The target is a GntK/IdnK-type gluconokinase from an unclassified Phenylobacterium.

Target sequence: MTPRTLIVVMGVAGSGKSTVGRAMADRLGLPFVEADDFHSAANREKMAAGRPLDDTDRKPWVASLCATLAESEAPVTVLACSALTPAVRRWLAAGFPGVVRYILLSGSAELIGARLAARRGHLVGQALLESQFAALTPPADALVTDVARPVEAVVAELCAELAEFAPH

Starting minibinder: GKSLEEEFEEFKAKFQEQIYEMLNFLEYYDESDDDEAYEEMQKAFDEIHEEYLEKEEEYLEEMAAQ

In silico complex, binder last:
């Protein structure tokens, strides 16, 4: 049995992880999974109460995600997941039965801020977004793609890069 | 003690971590059309973000007074 591959579409809020990941999966004929579907009610309630998550909250989230991924027999799966911290990436690699590949959706703080503001007025200053980018520690082997283009162009480029993973 | 600048930078670092995750949840709820969960998270986000804006204003005023 050939090793399975998990293609993780990662990036900050507003970078388009789910939109790009879903469109790419559809065009390549691959299953798509949304990591945020797997947060517990407790995690959601904690954040809604204004309390930050920590690793004791995140680790079970990743374990639940990996348990579902392990139930599939699909040789390649596309996952939308922020995966911005090394701990989350370590847990994914440990829990997924195969190879994990990362795609980082990259954009300027100005672009990302404008996209967030267009969604019901999420007005977060560029300085805070730039600090978030500075704290980002992506995997060294991530495929980095610029999202300052129409979604269809981003998806077409990624599908060409990842054509070997399409069935057939 | 800590300088005014050091205190603000520590506060900013903690705020940044929390606001980052809140924005991910807001995007998720918006895309899933869960308006009730979105509004609840938006209220929490607005409260935390307002706290940041107040702290930032205090910092800038105190820096200008020095």
């Amino acid at each position: 049995m050939t090793p399975r591959t998990l293609i993780v579409v990662m990036g900050v809020a507003g970078s388009g992880k789910s939109t790009v990941g879903r469109a790419m999966a559809d065009r390549l004929g691959l299953p798509f999974v949304e990591a945020d579907d797997f947060h517990s009610a407790a995690n959601r309630e904690k954040m809604a109460a204004g309390r930050p998550l920590d690793d004791t909250d995140r680790k079970p989230w990743v374990a639940s995600l990996c348990a579902t991924l392990a139930e599939s027999e699909a040789p390649v799966t596309v996952l939308a997941c922020s995966a911005l911290t090394p701990a989350v990436r370590r847990w994914l690699a440990a829990g997924f039965p195969g190879v994990v590949r990362y795609i980082l959706l990259s954009g300027s703080a100005e672009l990302i801020g404008a996209r967030l503001a267009a969604r019901r007025g999420h007005l977060v200053g560029q300085a805070l977004l730039e600090s978030q980018f500075a704290a980002l520690t992506p995997p060294a082997d991530a495929l980095v793609t610029d999202v300052a283009r129409p979604v269809e162009a981003v998806v077409a480029e990624l599908c060409a890069e990842l054509a070997e993973f399409a069935p057939h | 003690g800590k300088s005014l600048e050091e205190e603000f930078e520590e506060f900013k670092a903690k705020f940044q971590e929390q606001i980052y995750e809140m924005l991910n949840f807001l995007e998720y709820y918006d895309e899933s059309d869960d308006d009730e969960a979105y509004e609840e998270m938006q209220k929490a986000f607005d409260e935390i973000h307002e706290e940041y804006l107040e702290k930032e204003e205090e910092y800038l005023e105190e820096m200008a007074a020095q």

All structures and binding effects described here are computed predictions, not measurements.

## Step 1: position 18

The binder's Gln18 hydrogen-bonds to the target's Gly50 backbone and rests against Pro52. Should I expect swapping glutamine 18 to tyrosine to leave binding intact, or change it?

It is predicted to change it, much for the worse. No reliable binding arrangement emerges, perhaps because the ring cannot fit where the slim amide meets this loop. The starting design remains the current lead.

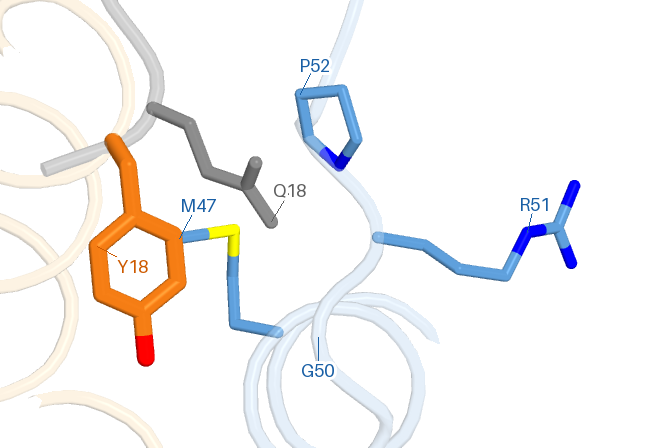
Glutamine 18 to tyrosine overlaid on the earlier pose, with the old side chain gray, the new one orange and target Met47, Gly50, Arg51 and Pro52 blue. In every panel, a dashed line is a polar contact in that particular model; the text goes by what most predictions agree on, which may be fewer bonds.

## Step 2: position 42

On the binder's second helix, Gln42 hydrogen-bonds to target His122. Does glutamine 42 to threonine make binding tighter, looser or the same?

Looser, the prediction says. Thr42 makes no lasting contact, probably being too short to reach. Elsewhere, binder Glu21 gains a hydrogen bond to the target's Leu53 backbone, while binder Phe25 leaves target Arg44. The swap is dropped.

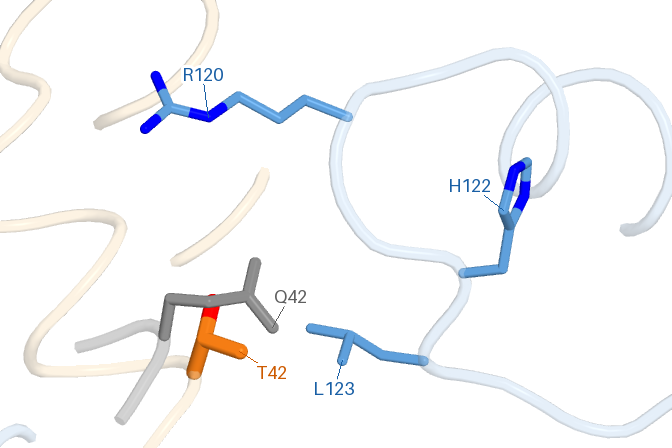
Glutamine 42 to threonine, with target Arg120, His122 and Leu123.

## Step 3: position 38

Binder Tyr38 lies against target Arg120 and His122, hydrogen-bonding to the latter. How does tyrosine 38 to glutamate rate?

Most likely neutral, as modelled. Glu38 gives up His122 but takes over the Arg120 salt bridge from binder Asp35, and binder Leu26 also engages that arginine. Gains and losses seem to cancel, and the current lead keeps Tyr38.

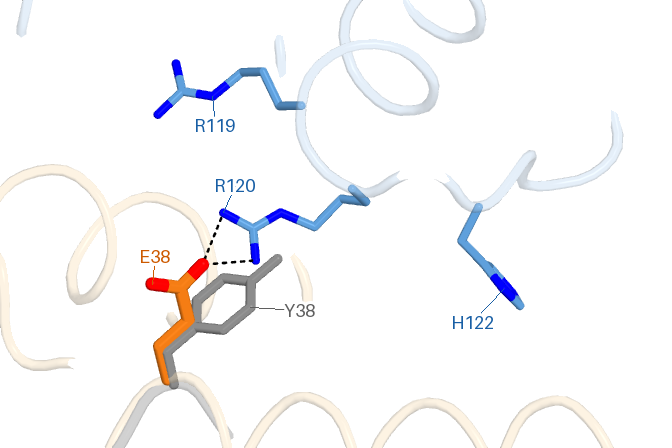
Tyrosine 38 to glutamate, with target Arg119, Arg120 and His122.

## Step 4: position 20

On the binder's first helix, Tyr20 nestles against target Val12, Leu84 and Gln132. Does tyrosine 20 to glutamate make a better or a worse binder?

A far worse one, by prediction, with no convincing complex. A charge is probably costly in this partly greasy spot. The swap is discarded.

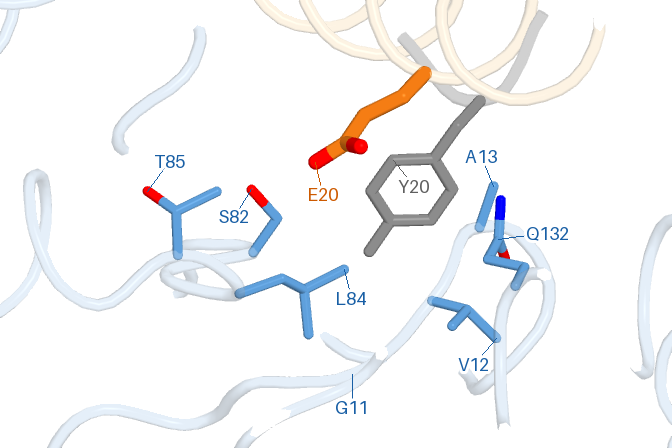
Tyrosine 20 to glutamate on the earlier pose, with target Val12, Leu84 and Gln132.

## Step 5: position 21

Binder Glu21 touches target Met47 and Leu53 and forms a salt bridge with Arg58. What does glutamate 21 to alanine do to affinity?

It sharply lowers predicted affinity, leaving the binder's placement uncertain. A methyl group offers neither charge nor reach, which likely explains the loss. Glu21 stays.

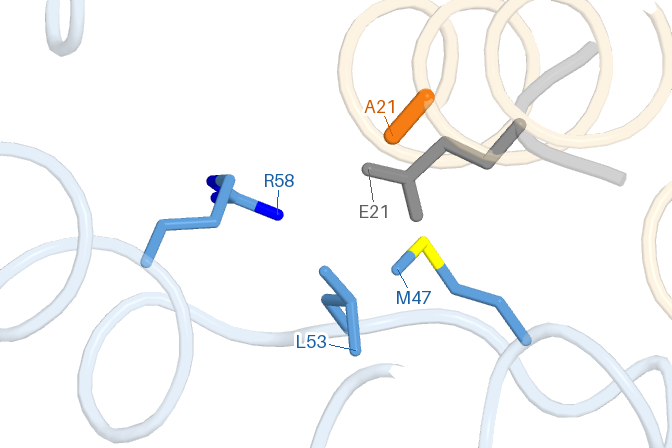
Glutamate 21 to alanine, with target Met47, Leu53 and Arg58.

## Step 6: positions 18 and 21

Binder Gln18 meets target Gly50 and Pro52, while binder Glu21 pairs with target Arg58. Does binding go up, down or stay flat with glutamine 18 to tyrosine plus glutamate 21 to glutamine?

Far down, as computed, with no dependable fit. Tyr18 is already very damaging alone, so the cost of neutralizing position 21 cannot be separated. Neither swap is kept.

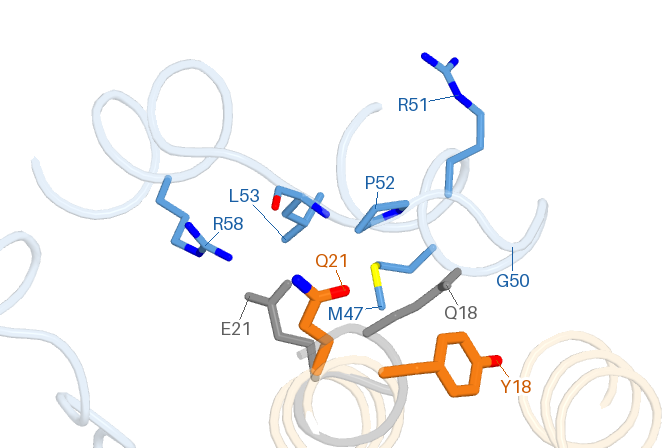
Glutamine 18 to tyrosine and glutamate 21 to glutamine on the earlier pose, with target Gly50, Pro52 and Arg58.

## Step 7: positions 20 and 27

Binder Tyr20 contacts target Val12, Leu84 and Gln132, and binder Glu27 engages target Ala13, the Gly14 backbone and Arg119. Should tyrosine 20 to glutamine with glutamate 27 to tryptophan leave binding intact?

No, predicted binding gets much worse, and the binder finds no clear seat. Bulky, uncharged tryptophan is a plausible cause, though neither swap is isolated. Both are dropped.

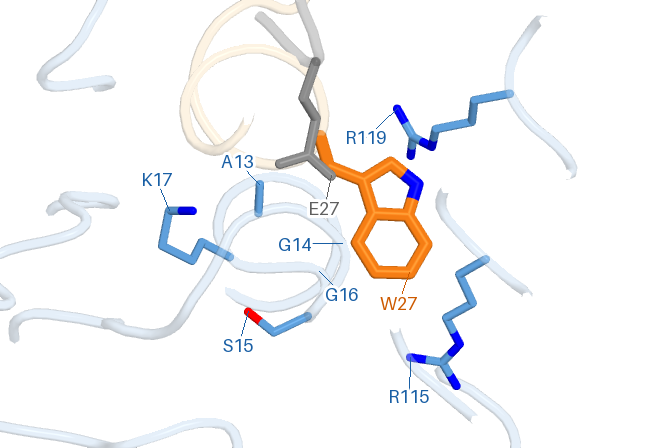
Glutamate 27 to tryptophan on the earlier pose, with target Ala13, Gly14 and Arg119.

## Step 8: positions 24 and 25

Binder Asn24 hydrogen-bonds to target Lys17, and binder Phe25 leans on target His39, Arg44 and Met47. Is binding tighter, looser or the same after asparagine 24 to glutamate and phenylalanine 25 to serine?

Looser, in the model. Glu24 bonds to the target's Ala13 backbone and salt-bridges Lys17, but sits near its negatively charged Asp36. Ser25 only grazes Met47, and other packing against target Met47 and Ala48 thins. Repulsion and lost bulk may both contribute, and the pair is set aside.

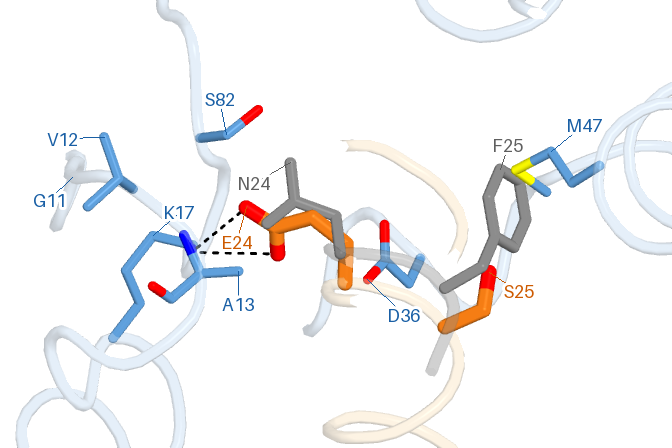
Asparagine 24 to glutamate and phenylalanine 25 to serine, with target Ala13, Lys17, Asp36 and Met47.

## Step 9: positions 24 and 35

Binder Asn24 bonds to target Lys17, and binder Asp35 pairs with target Arg120. How does asparagine 24 to phenylalanine with aspartate 35 to glutamate rate?

Very harmful, by prediction, with no trustworthy complex. A ring in a polar site looks more disruptive than a lengthened acid, but that is inference. Neither swap stays.

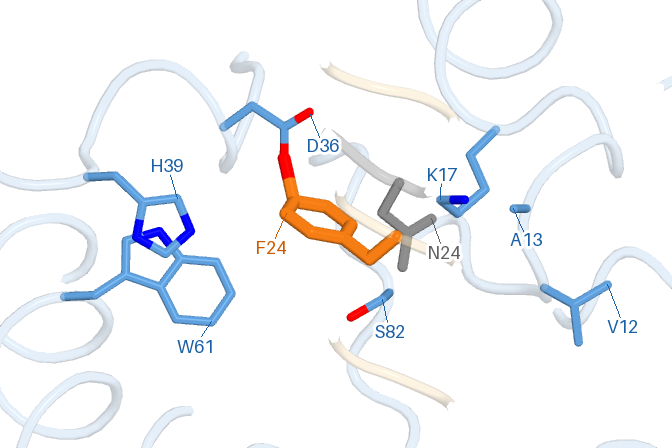
Asparagine 24 to phenylalanine, with target Lys17, Asp36 and His39.

## Step 10: position 29

Binder Tyr29 only brushes target Arg44. Does tyrosine 29 to tryptophan give a better or a worse binder?

A much worse one is predicted, without a settled position on the target. So light a contact does not explain the loss. Tyr29 is retained.

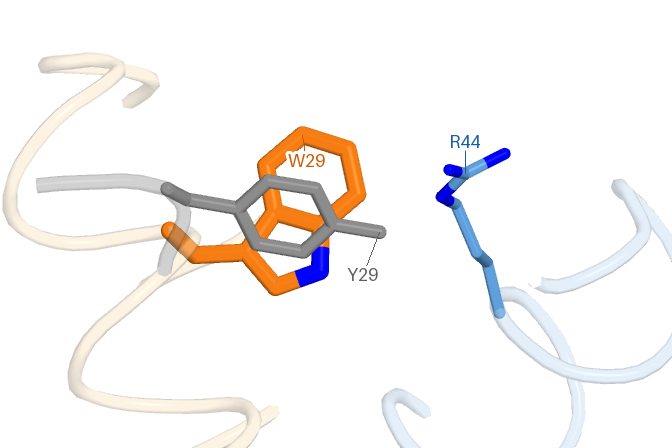
Tyrosine 29 to tryptophan, with target Arg44.

## Step 11: position 21

Binder Glu21 reaches from within its helix to target Met47, Leu53 and Arg58. What does glutamate 21 to proline do to affinity?

Expected affinity falls steeply, and no reliable arrangement remains. Proline cannot form the salt bridge and probably distorts the helix too. The swap is rejected.

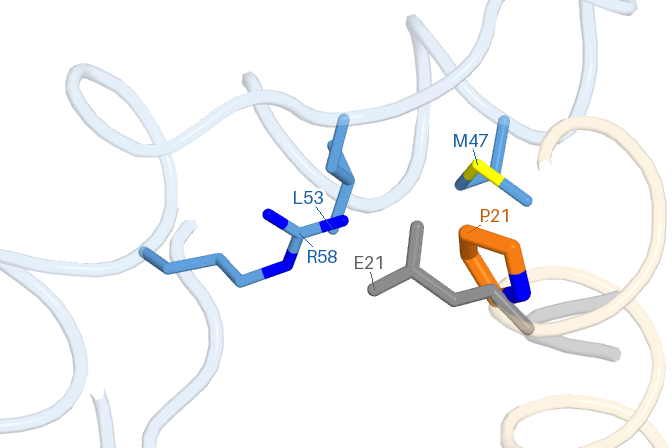
Glutamate 21 to proline on the earlier pose, with target Met47, Leu53 and Arg58.

## Step 12: position 27

Binder Glu27 touches target Ala13, hydrogen-bonds to the Gly14 backbone and salt-bridges Arg119. Does glutamate 27 to tyrosine send binding up, down or leave it flat?

Far down, as modelled, with the docking left unresolved. A backbone amide and an arginine likely suit a carboxylate much better than a neutral ring. Glu27 stays.

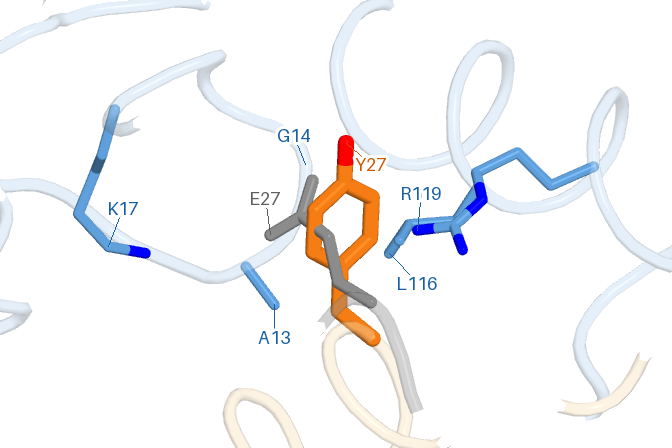
Glutamate 27 to tyrosine, with target Ala13, Gly14, Lys17 and Arg119.

## Step 13: position 15

Binder Phe15 rests on target Leu128. Should I expect phenylalanine 15 to tyrosine to leave binding intact, or change it?

It is predicted to change it for the better. Yet Tyr15 holds no consistent target contact, and binder Phe25 loses target Arg44, so the contacts do not explain the gain. This variant becomes the current lead.

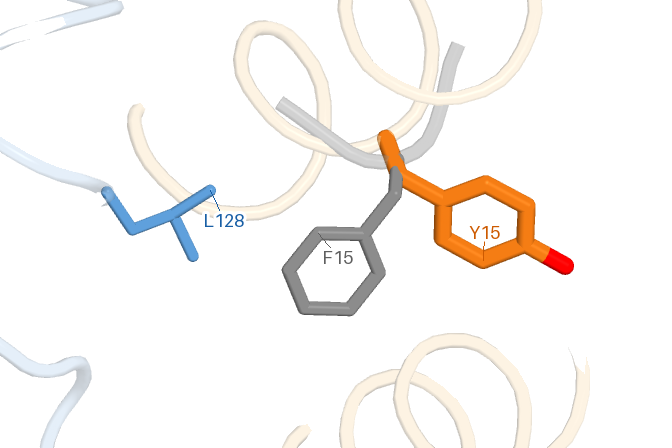
Phenylalanine 15 to tyrosine, with target Leu128.

## Step 14: positions 18 and 21

Binder Gln18 holds target Gly50 and Pro52, and binder Glu21 meets target Met47, Leu53 and Arg58. Is binding tighter, looser or the same with glutamine 18 to arginine and glutamate 21 to phenylalanine?

Much looser than the current lead, by prediction. Arg18 preserves glutamine's contacts, Phe21 keeps only Met47, and binder Met22 shifts from target Met47 to Gly50. The missing Arg58 salt bridge is a likely but unisolated cause. Both swaps are dropped.

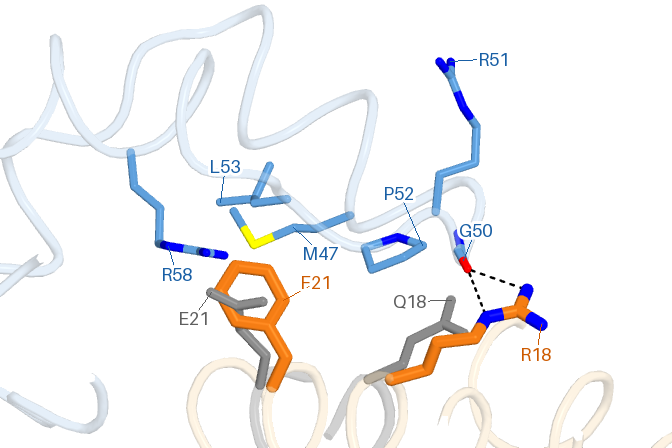
Glutamine 18 to arginine and glutamate 21 to phenylalanine, with target Met47, Gly50, Pro52 and Arg58.

## Step 15: position 18

With Tyr15 in the binder, its Gln18 still meets the target's Gly50 backbone and Pro52. How does glutamine 18 to tyrosine rate here?

Very harmful, as computed, with no credible fit. The ring seems to suit this loop poorly in either background, and Gln18 stays.

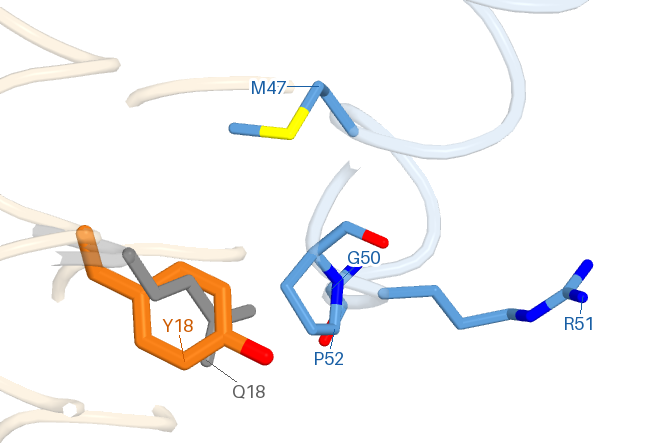
Glutamine 18 to tyrosine on the earlier pose, with target Gly50, Arg51 and Pro52.

## Step 16: position 52

Tyr52, on the binder's second helix, has no persistent target contact. Does tyrosine 52 to arginine make a better or a worse binder?

A far worse one in the model, with its placement in doubt. Target contacts offer no explanation, though the ring may support the binder's own fold. The swap is discarded.

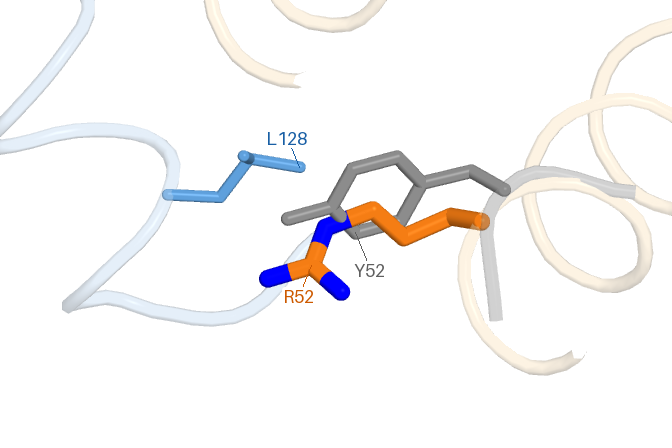
Tyrosine 52 to arginine on the earlier pose, with target Leu128.

## Step 17: positions 21 and 25

Binder Glu21 pairs with target Arg58, and binder Phe25 covers target His39 and Met47. What do glutamate 21 to asparagine and phenylalanine 25 to isoleucine do to affinity?

They greatly lower predicted affinity, and no clear complex emerges. Losing the charge fits the other results at position 21, though isoleucine may contribute. Neither is kept.

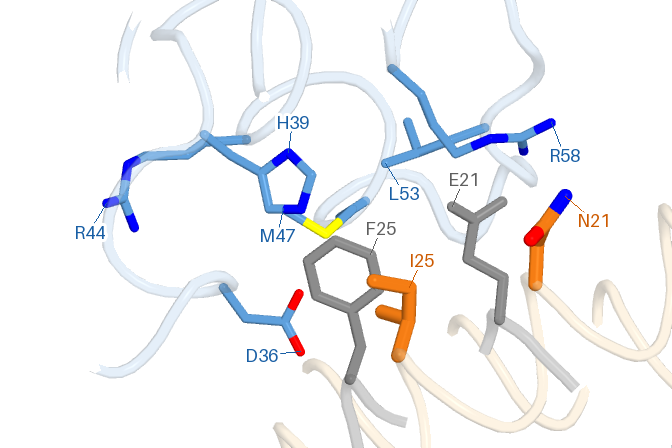
Glutamate 21 to asparagine and phenylalanine 25 to isoleucine, with target His39, Met47 and Arg58.

## Step 18: positions 27 and 39

In the current lead, Glu27 meets target Ala13 and Gly14 and salt-bridges Lys17 and Arg119, while binder Glu39 has no regular target partner. Is binding up, down or flat after glutamate 27 to glutamine and glutamate 39 to asparagine?

Far down, by prediction, with no dependable docking. Glutamine keeps roughly glutamate's shape, suggesting that charge matters at 27, although Asn39 may share the blame. The current lead stands.

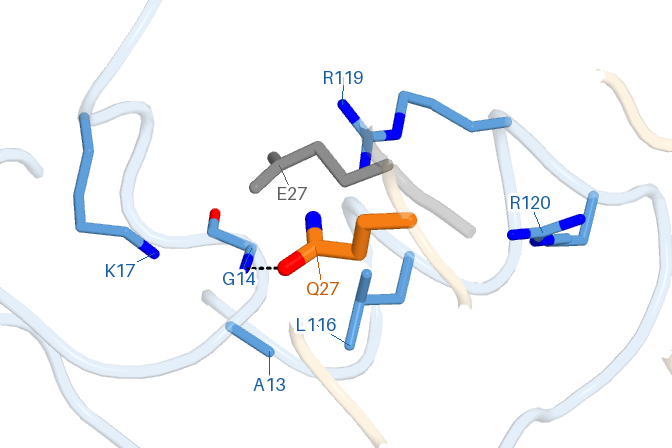
Glutamate 27 to glutamine, with target Gly14, Lys17 and Arg119.

## Step 19: positions 20 and 25

Binder Tyr20 now touches target Val12 and Gln132, and binder Phe25 touches target His39 and Met47. Should tyrosine 20 to glutamine with phenylalanine 25 to methionine leave binding intact, or change it?

The pair changes predicted binding for the better. Gln20 sits against target Val12 and Leu84 and hydrogen-bonds to Gln132 and the Ala13 backbone. Met25 lies along target Asp36, Arg44 and Met47. Binder Gln16 and Leu23 gain contacts, while binder Glu21 and Met22 leave target Met47, and binder Asn24 loses a bond to target Asp36.

New hydrogen bonds and flexible packing may outweigh those losses, but neither swap can be credited alone. Both join the current lead.

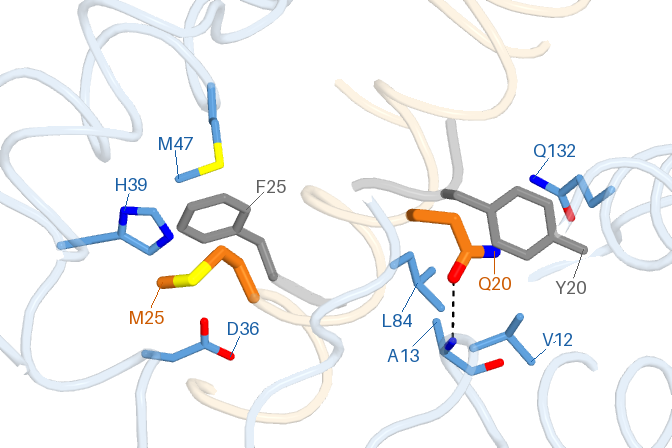
Tyrosine 20 to glutamine and phenylalanine 25 to methionine, with target Val12, Ala13, Asp36, Met47, Leu84 and Gln132.

## What does this target want from a binder?

The best design carries Tyr15, Gln20 and Met25, and is predicted to bind far better than the start, with a confidently modelled interface.

Final sequence: GKSLEEEFEEFKAKYQEQIQEMLNMLEYYDESDDDEAYEEMQKAFDEIHEEYLEKEEEYLEEMAAQ

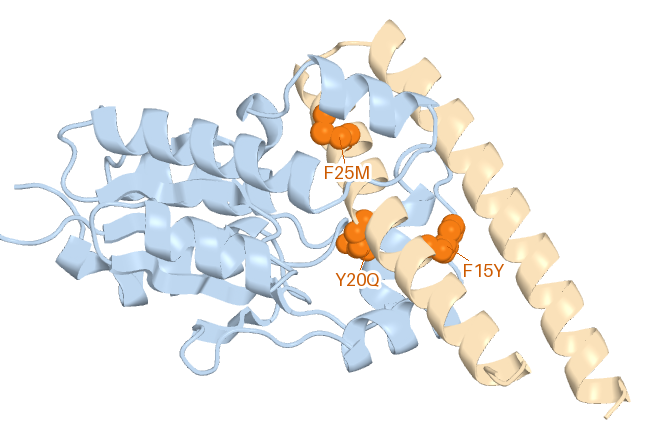
The final complex, with the target pale blue, the binder pale orange and side chains that differ from the start as orange spheres.

The predictions favor a first helix with glutamates at 21 and 27, facing target Arg58 and Arg119. They also favor neutral amides: Gln18 at the target's Gly50 backbone, Asn24 at its Lys17, and Gln20 between its Ala13 and Gln132, at least when paired with the flexible, hydrophobic Met25. Tyrosine is preferred to phenylalanine at binder position 15. On the second helix, position 42 benefits from glutamine's reach to target His122, while 38 accepts tyrosine or glutamate.

In the binder, the predictions argue against aromatic rings at 18, 27 and probably 24, an acid at 20, and giving up the acid at 21. They also favor keeping Tyr29 and Tyr52, where the swaps tried are costly despite little direct contact with the target.